Mutations in a minibinder against a Spizellomyces MEKHLA domain-containing protein

The target is a MEKHLA domain-containing protein from Spizellomyces.

Target sequence: MWYHTPTTLGNVHRAIVSFHHYFNQTLVPFTARPSKNELLKVADTVYALPFIFLTHTGTPTGGHDPIYNFGNEKALSVFGRTPAELLQFPSRLSAGPDERTRREDFMREVAVKGCVKDYDCIRVKKDGSPLKMWDGYVWNVRDESGEIVGQAAMFKKWQDQ

Starting binder sequence: SDDEALRRLEAELREFRRAGGDPDDPEFEAFLQRVALALQNSDVDRRVARRLLKEVYSLKFELEDERRRRRQ

Predicted starting complex, target first:
Amino acid sequence: MWYHTPTTLGNVHRAIVSFHHYFNQTLVPFTARPSKNELLKVADTVYALPFIFLTHTGTPTGGHDPIYNFGNEKALSVFGRTPAELLQFPSRLSAGPDERTRREDFMREVAVKGCVKDYDCIRVKKDGSPLKMWDGYVWNVRDESGEIVGQAAMFKKWQDQ
Amino acid sequence: SDDEALRRLEAELREFRRAGGDPDDPEFEAFLQRVALALQNSDVDRRVARRLLKEVYSLKFELEDERRRRRQ
């Protein structure tokens, strides 16, 4: 699987642990100090989930162009992108011009609170067409020391517009 | 019997689907975690376990939607 690199497996695991930290819910089973095999199993489970799951390298105070570093099977299908296309795609550019200010305001909220529920947005698919996503969760991804190393999002609902 | 274990999970899913109820019920959450662990287990038919995973999470979201509609 394309996401079976040590870096990506680590990022997915951190996103799952951070989800539990912020929302007090366990999205998929995990161990705090996983073996490589346990990392593979967590990532494979997340990849198969029937909703959009995405991570990127952006931090609240970091660079201006965070790049997606993982998208599960559903996310790739809905955005119409291959893994290679996703990994080259800036997260900022998934928002159309009309949505970029709202996205910036939202990113500030996540920076302050660390997470948000009930998020909705309009994004741009590979073919340029609009995609509405809602019933969303966005959260900071923390490493083992509690430092913020990225962000993750999941959306339970989506619709081509 | 890995096939039997998966058949038991399928039967349990049908019971939860028929009963409906609260998507945050601890018993349903425990079931969801058991299905997720079955996919993580190398001794189980991964194709069937993956399908069950998709079905149980979809049911959770359906129940959440039903709860939301009742509160409106």

All structures and binding effects described here are predicted by computation, and none is measured.

Problem. Binder Gln40 rests against target Lys41, and binder Leu53 against target Ala48 and Leu49. Do Gln40Arg and Leu53Gln together leave predicted binding better or worse than in the starting design, the first incumbent?

Solution. Far worse, with no reliable bound arrangement. Arginine may repel Lys41, and glutamine may suit the nonpolar patch poorly, but the pair does not separate these effects.

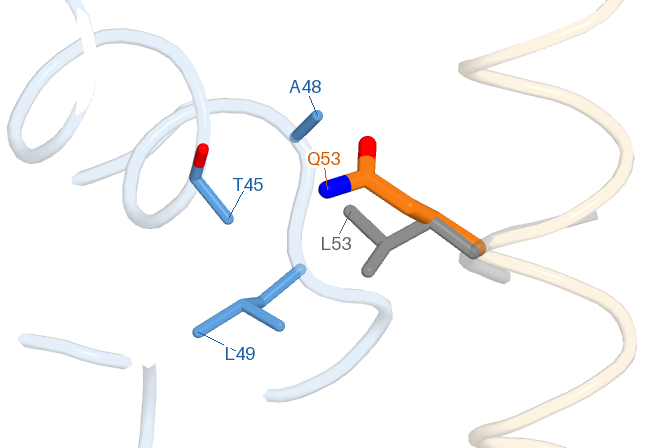
Leu53Gln overlaid on the incumbent's pose near target Thr45, Ala48 and Leu49, with the old side chain gray, the new one orange and target residues blue. Each close-up shows one of several predicted models, with close polar atoms joined by dashes; the text follows the consensus of the predictions, so the two can differ.

Problem. Binder Phe61 lies against target Phe51 and Lys156, while binder Asp65 forms a salt bridge to target Lys157 near the like-charged Asp135. Do Phe61Arg and Asp65Glu make a better or a worse binder?

Solution. A far worse one is predicted, and it cannot be placed with confidence. Trading an aromatic contact for a positive charge beside lysines is a plausible cause, though Glu65 may contribute.

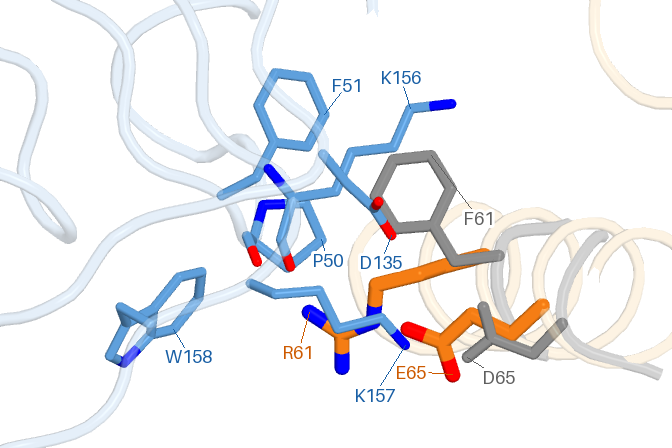
Phe61Arg and Asp65Glu overlaid on the incumbent's pose near target Phe51, Asp135, Lys156 and Lys157.

Problem. Binder Leu37 touches target Pro29. Binder Tyr57 hydrogen-bonds to the target's Leu27 backbone and lies against its Leu49, Pro50 and Phe51. What is the expected effect of Leu37Gln with Tyr57Lys?

Solution. They are expected to diminish binding greatly, and no convincing complex emerges. Both put polar groups against nonpolar surface, and lysine probably cannot replace the broad tyrosine ring.

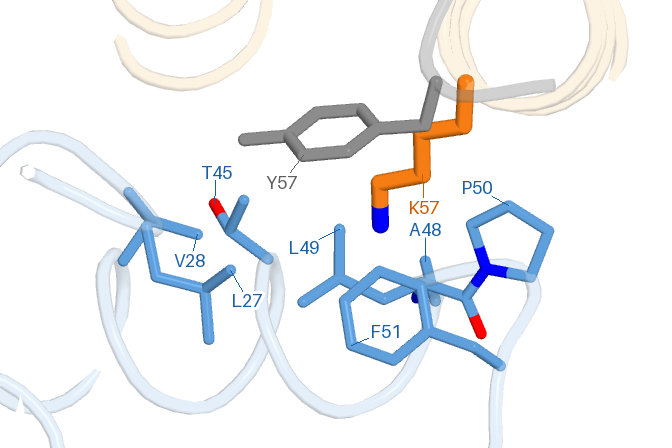
Tyr57Lys overlaid on the incumbent's pose near target Leu27, Leu49, Pro50 and Phe51.

Problem. Gln40Met changes the binder's contact with target Lys41, and Tyr57Glu replaces the ring lying on target Leu49, Pro50 and Phe51. What does this variant do to affinity?

Solution. It sharply reduces predicted affinity and leaves the docking uncertain. Tyr57 is again exchanged for a charged residue, which suggests that the ring matters, although neither variant isolates it.

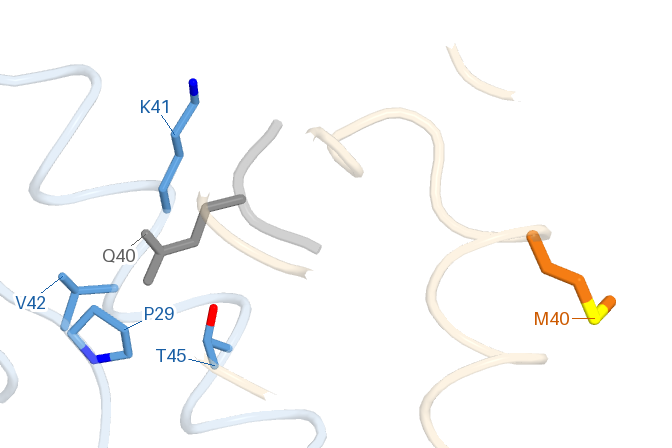
Gln40Met overlaid on the incumbent's pose near target Pro29, Lys41, Val42 and Thr45.

Problem. Lys54, in the binder's third helix, leans on target Pro50. What does Lys54Gln do to the interaction?

Solution. It tightens the modelled interaction, and this variant becomes the incumbent. Gln54 keeps the Pro50 contact and adds a hydrogen bond to the backbone of target Ala48, the likely source of the gain.

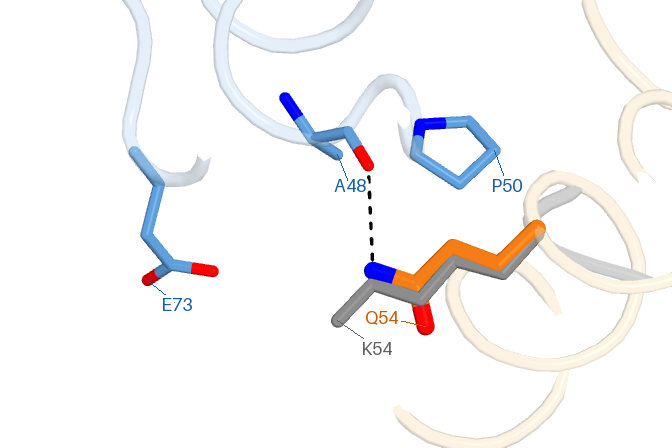
Lys54Gln beside target Ala48, Pro50 and Glu73.

Problem. Binder Gln33 hydrogen-bonds to the target's Thr26 backbone and touches its Pro29, while binder Phe61 meets target Phe51 and Lys156. Do Gln33Arg and Phe61Trp leave binding better or worse than the incumbent's?

Solution. Far worse in the prediction, which finds no dependable pose. Both replacements are larger, so either might crowd a site that fits the original residue.

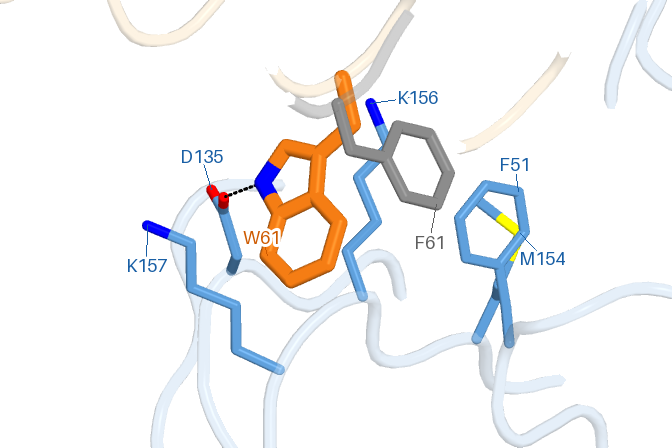
Phe61Trp beside target Phe51, Met154 and Lys156.

Problem. Binder Gln54 bonds to the target's Ala48 backbone and touches its Pro50, which binder Ser58 only grazes. Do Gln54Met and Ser58Thr make a better or a worse binder?

Solution. Neither; predicted binding stays comparable, and the incumbent remains. Met54 touches Pro50 without the hydrogen bond, and Thr58 makes no lasting contact. Nonpolar packing by methionine may make up for the missing bond.

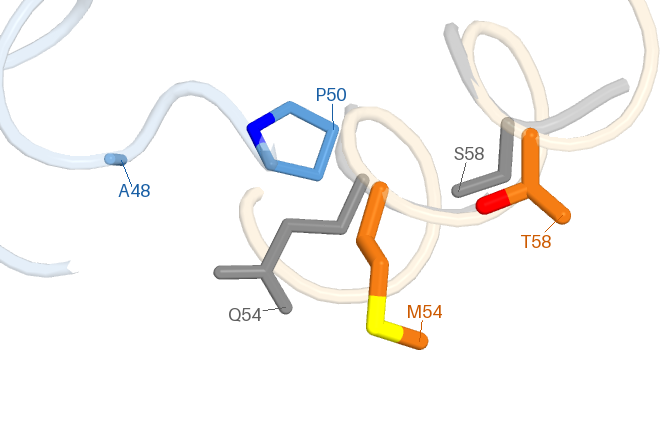
Gln54Met and Ser58Thr beside target Ala48 and Pro50.

Problem. Binder Asp65 pairs with target Lys157 and sits close to target Asp135. What is the expected effect of Asp65Glu alone?

Solution. It is expected to diminish binding greatly. Glu65 keeps both the salt bridge and the like-charged neighbor, while farther away binder Leu53 loses touch with target Ala48. These contacts do not readily explain so large a loss.

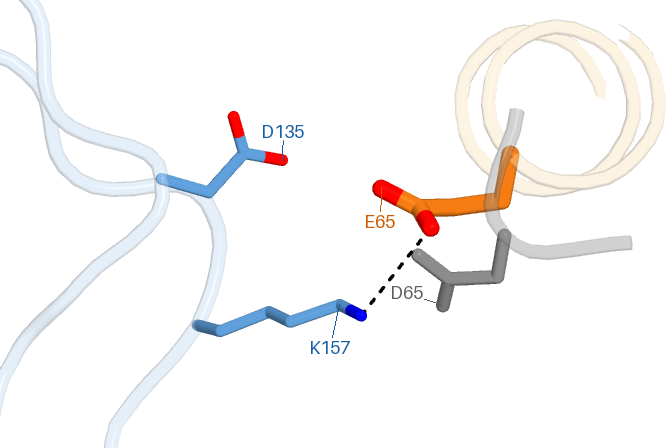
Asp65Glu beside target Asp135 and Lys157.

Problem. Glu64, in the binder's third helix, forms a salt bridge with target Lys156. What does Glu64Arg do to affinity?

Solution. It reduces computed affinity severely, leaving no trustworthy complex. Reversing the charge presumably turns attraction to Lys156 into repulsion.

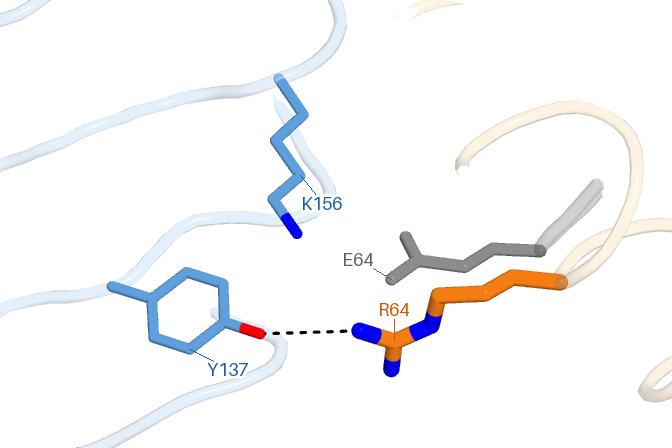
Glu64Arg beside target Tyr137 and Lys156.

Problem. Neither Glu10 in the binder's first helix nor Val48 in its third consistently touches the target. What do Glu10Arg and Val48Glu do to the interaction?

Solution. They greatly loosen the predicted interaction. Neither new residue engages the target, and binder Leu53 loses its contact with target Ala48. An effect on the binder's own helices is possible, but the contacts leave the cause open.

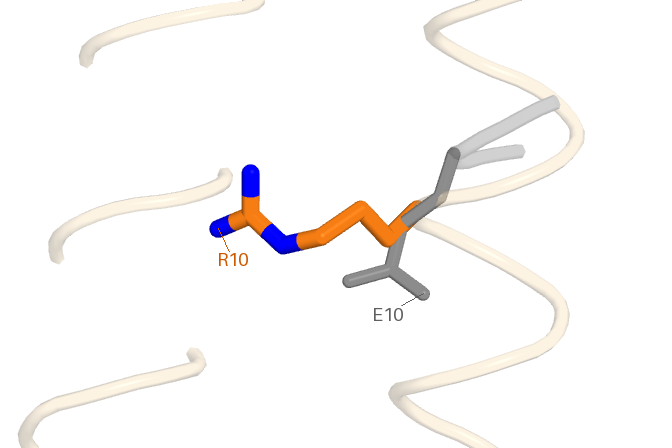
Glu10Arg, with no target residue near enough to be drawn.

Problem. Gln40, in the binder's second helix, rests on target Lys41. Does Gln40Ile leave binding better or worse than the incumbent's?

Solution. Worse, as modelled. Ile40 still touches Lys41, but the contact between binder Leu53 and target Ala48 disappears. A branched side chain that cannot hydrogen-bond may fit this partly polar site less well.

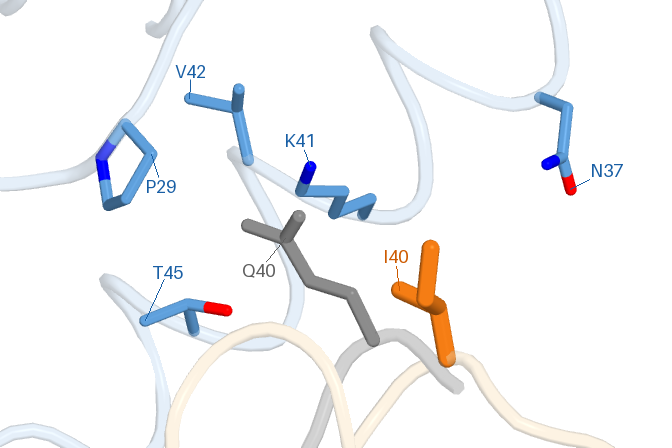
Gln40Ile beside target Pro29, Lys41 and Thr45.

Problem. Leu32, in the binder's second helix, has no stable target contact, and binder Ser58 just brushes target Pro50. Do Leu32Arg and Ser58Leu make a better or a worse binder?

Solution. A better one is predicted, and it becomes the incumbent. Arg32 hydrogen-bonds to the backbone of target Leu27, Leu58 settles against Pro50, and binder Tyr57 gains packing against Leu27. Arginine's long reach to the backbone and leucine's nonpolar surface could each help.

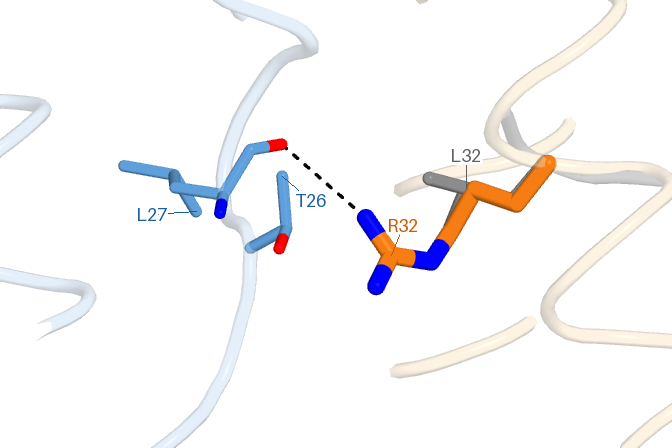
Leu32Arg beside target Thr26 and Leu27.

Problem. Binder Leu39 lies against Thr45 in a target helix, while binder Val48 makes no regular contact. What is the expected effect of Leu39Phe with Val48Glu?

Solution. They are expected to enhance binding greatly, and both pass into the new incumbent. Phe39 spreads over target Asp44, Thr45 and Ala48, while Glu48 stays off the interface. The ring's wider coverage is the likely benefit, apparently outweighing the loss of a hydrogen bond from the binder's Gln40 backbone to target Lys41 and of binder Leu53's contact with Ala48.

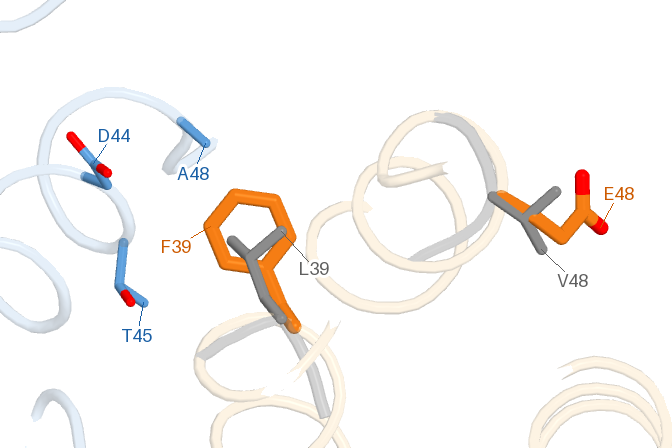
Leu39Phe and Val48Glu, shown with target Asp44, Thr45 and Ala48.

Problem. Binder Leu37 touches target Pro29. Binder Gln40 now hydrogen-bonds to the target's Pro29 backbone and Thr45, besides resting on Lys41. What do Leu37Glu and Gln40Asn do to affinity?

Solution. They reduce predicted affinity. Glu37 leaves Pro29, and the shorter Asn40 keeps Lys41 and Thr45 but misses the backbone bond. Binder Arg32 also loses its bonds to the target's Thr26 and Leu27 backbone, as does binder Gln33 to Thr26, suggesting a weaker hold on this whole loop.

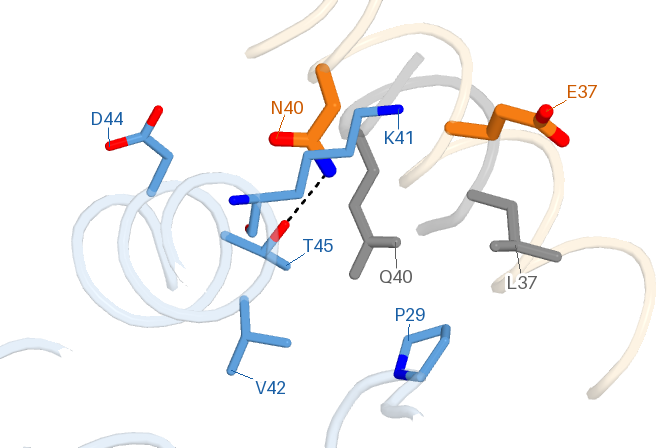
Gln40Asn and Leu37Glu beside target Pro29, Lys41 and Thr45.

Problem. Binder Leu53 now sits against target Thr45 and Leu49. What does Leu53Glu do to the interaction?

Solution. It drastically loosens the computed interaction, and no bound position is well supported. Burying a carboxylate against this largely nonpolar surface probably strips it of water with little in return.

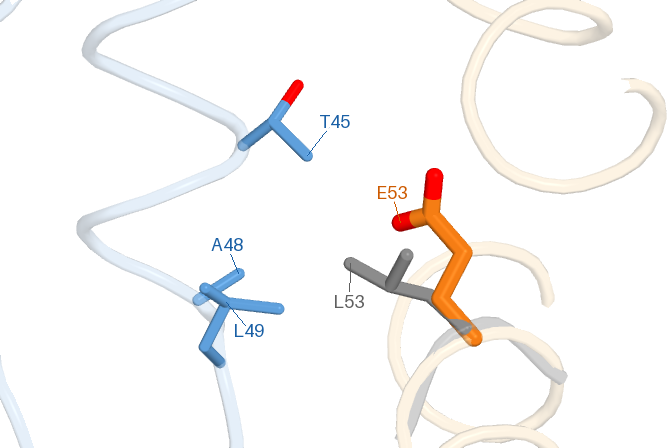
Leu53Glu overlaid on the incumbent's pose near target Thr45, Ala48 and Leu49.

Problem. Binder Phe39 covers target Asp44, Thr45 and Ala48. Does Phe39Leu leave binding better or worse than the incumbent's?

Solution. Far worse by prediction, with no reliable docking. Because binder Glu48 stays in place, this reversal points to phenylalanine as the source of the earlier gain. Leu39 does allow a complex in designs with Val48, so Glu48 may even carry a cost.

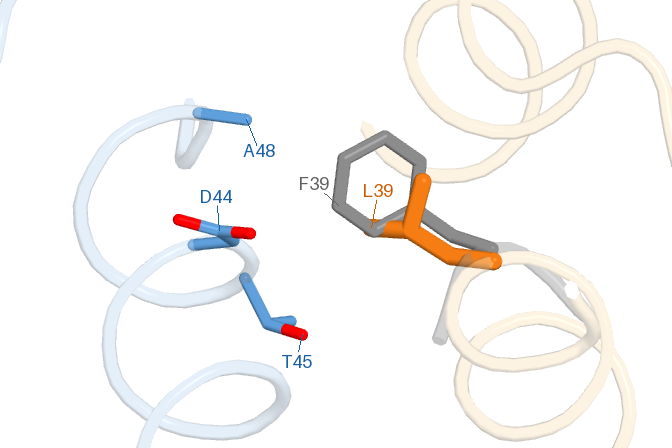
Phe39Leu overlaid on the incumbent's pose near target Asp44, Thr45 and Ala48.

Problem. Binder Gln40 contacts target Pro29, Lys41 and Thr45, and binder Leu53 contacts target Thr45 and Leu49. Do Gln40Asn and Leu53Asp make a better or a worse binder?

Solution. A far worse one is predicted, with its placement unresolved. Asn40 may contribute, but the result matches the other polar replacements of Leu53, which appears to occupy a hydrophobic site.

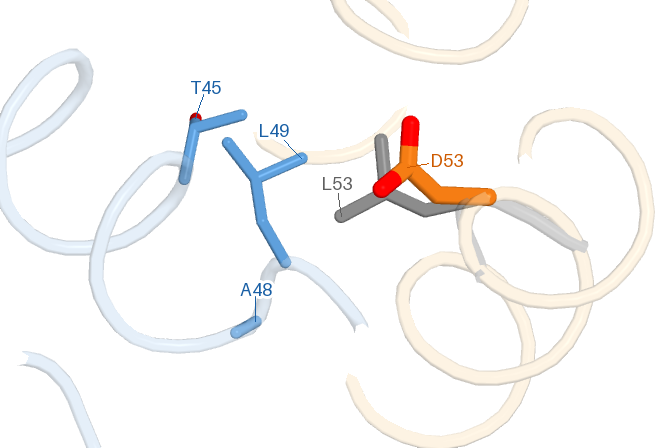
Leu53Asp overlaid on the incumbent's pose near target Thr45, Ala48 and Leu49.

Problem. Leu58, in the binder's third helix, rests against target Pro50. What is the expected effect of Leu58Gly?

Solution. It is expected to have no notable effect, and the incumbent keeps Leu58. Gly58 hardly reaches Pro50, so that packing seems dispensable, and Arg32 is the likelier source of the gain from Leu32Arg with Ser58Leu.

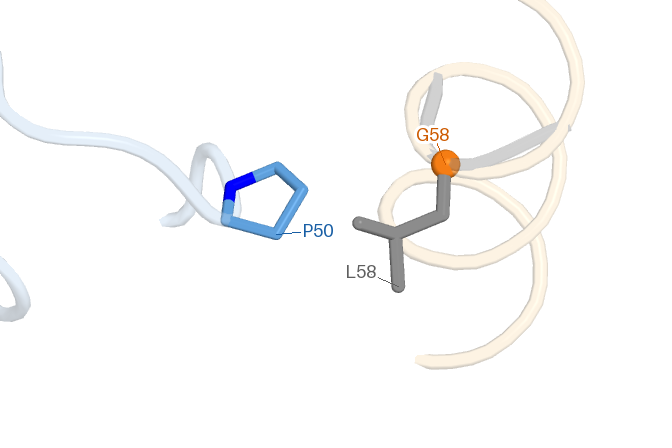
Leu58Gly beside target Pro50.

The best design overall carries Leu32Arg, Leu39Phe, Val48Glu, Lys54Gln and Ser58Leu, and is predicted to bind far better than the start, with a confidently modelled interface.

Final binder sequence: SDDEALRRLEAELREFRRAGGDPDDPEFEAFRQRVALAFQNSDVDRREARRLLQEVYLLKFELEDERRRRRQ

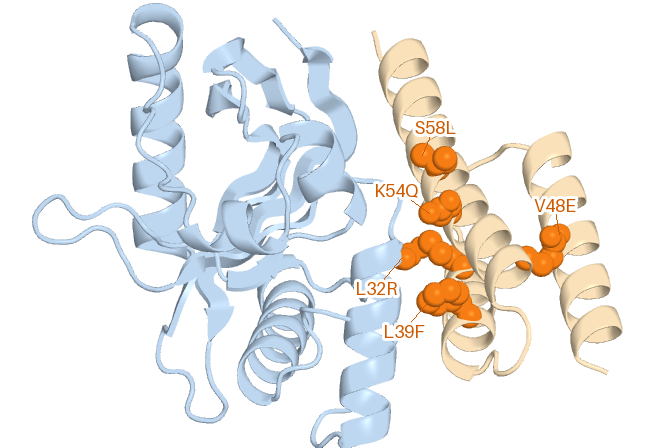
The whole final complex, with the target pale blue, the binder pale orange and side chains that differ from the start as orange spheres.

The predictions favor an interface carried by the binder's second and third helices. On the second, they favor an aromatic Phe39 across target Asp44, Thr45 and Ala48, and long hydrogen-bond donors, Arg32, Gln33 and Gln40, that reach the target backbone from Thr26 to Pro29, with binder Leu37 alongside.

On the third helix, they favor hydrophobic Leu53 and Gln54's bond to the target backbone, though methionine appears tolerable at 54 and position 58 is permissive. Binder Tyr57 and Phe61 seem best kept against target Leu49 to Phe51, on evidence from paired mutations only. Binder Glu64, Asp65 and the unmutated Arg68 complement target Lys156, Lys157 and Asp135, respectively.

The predictions disfavor polar residues at binder position 53, a return to leucine at 39, isoleucine at 40, charge reversal at 64, even the conservative glutamate at 65, and probably a charge in place of the ring at 57 or 61.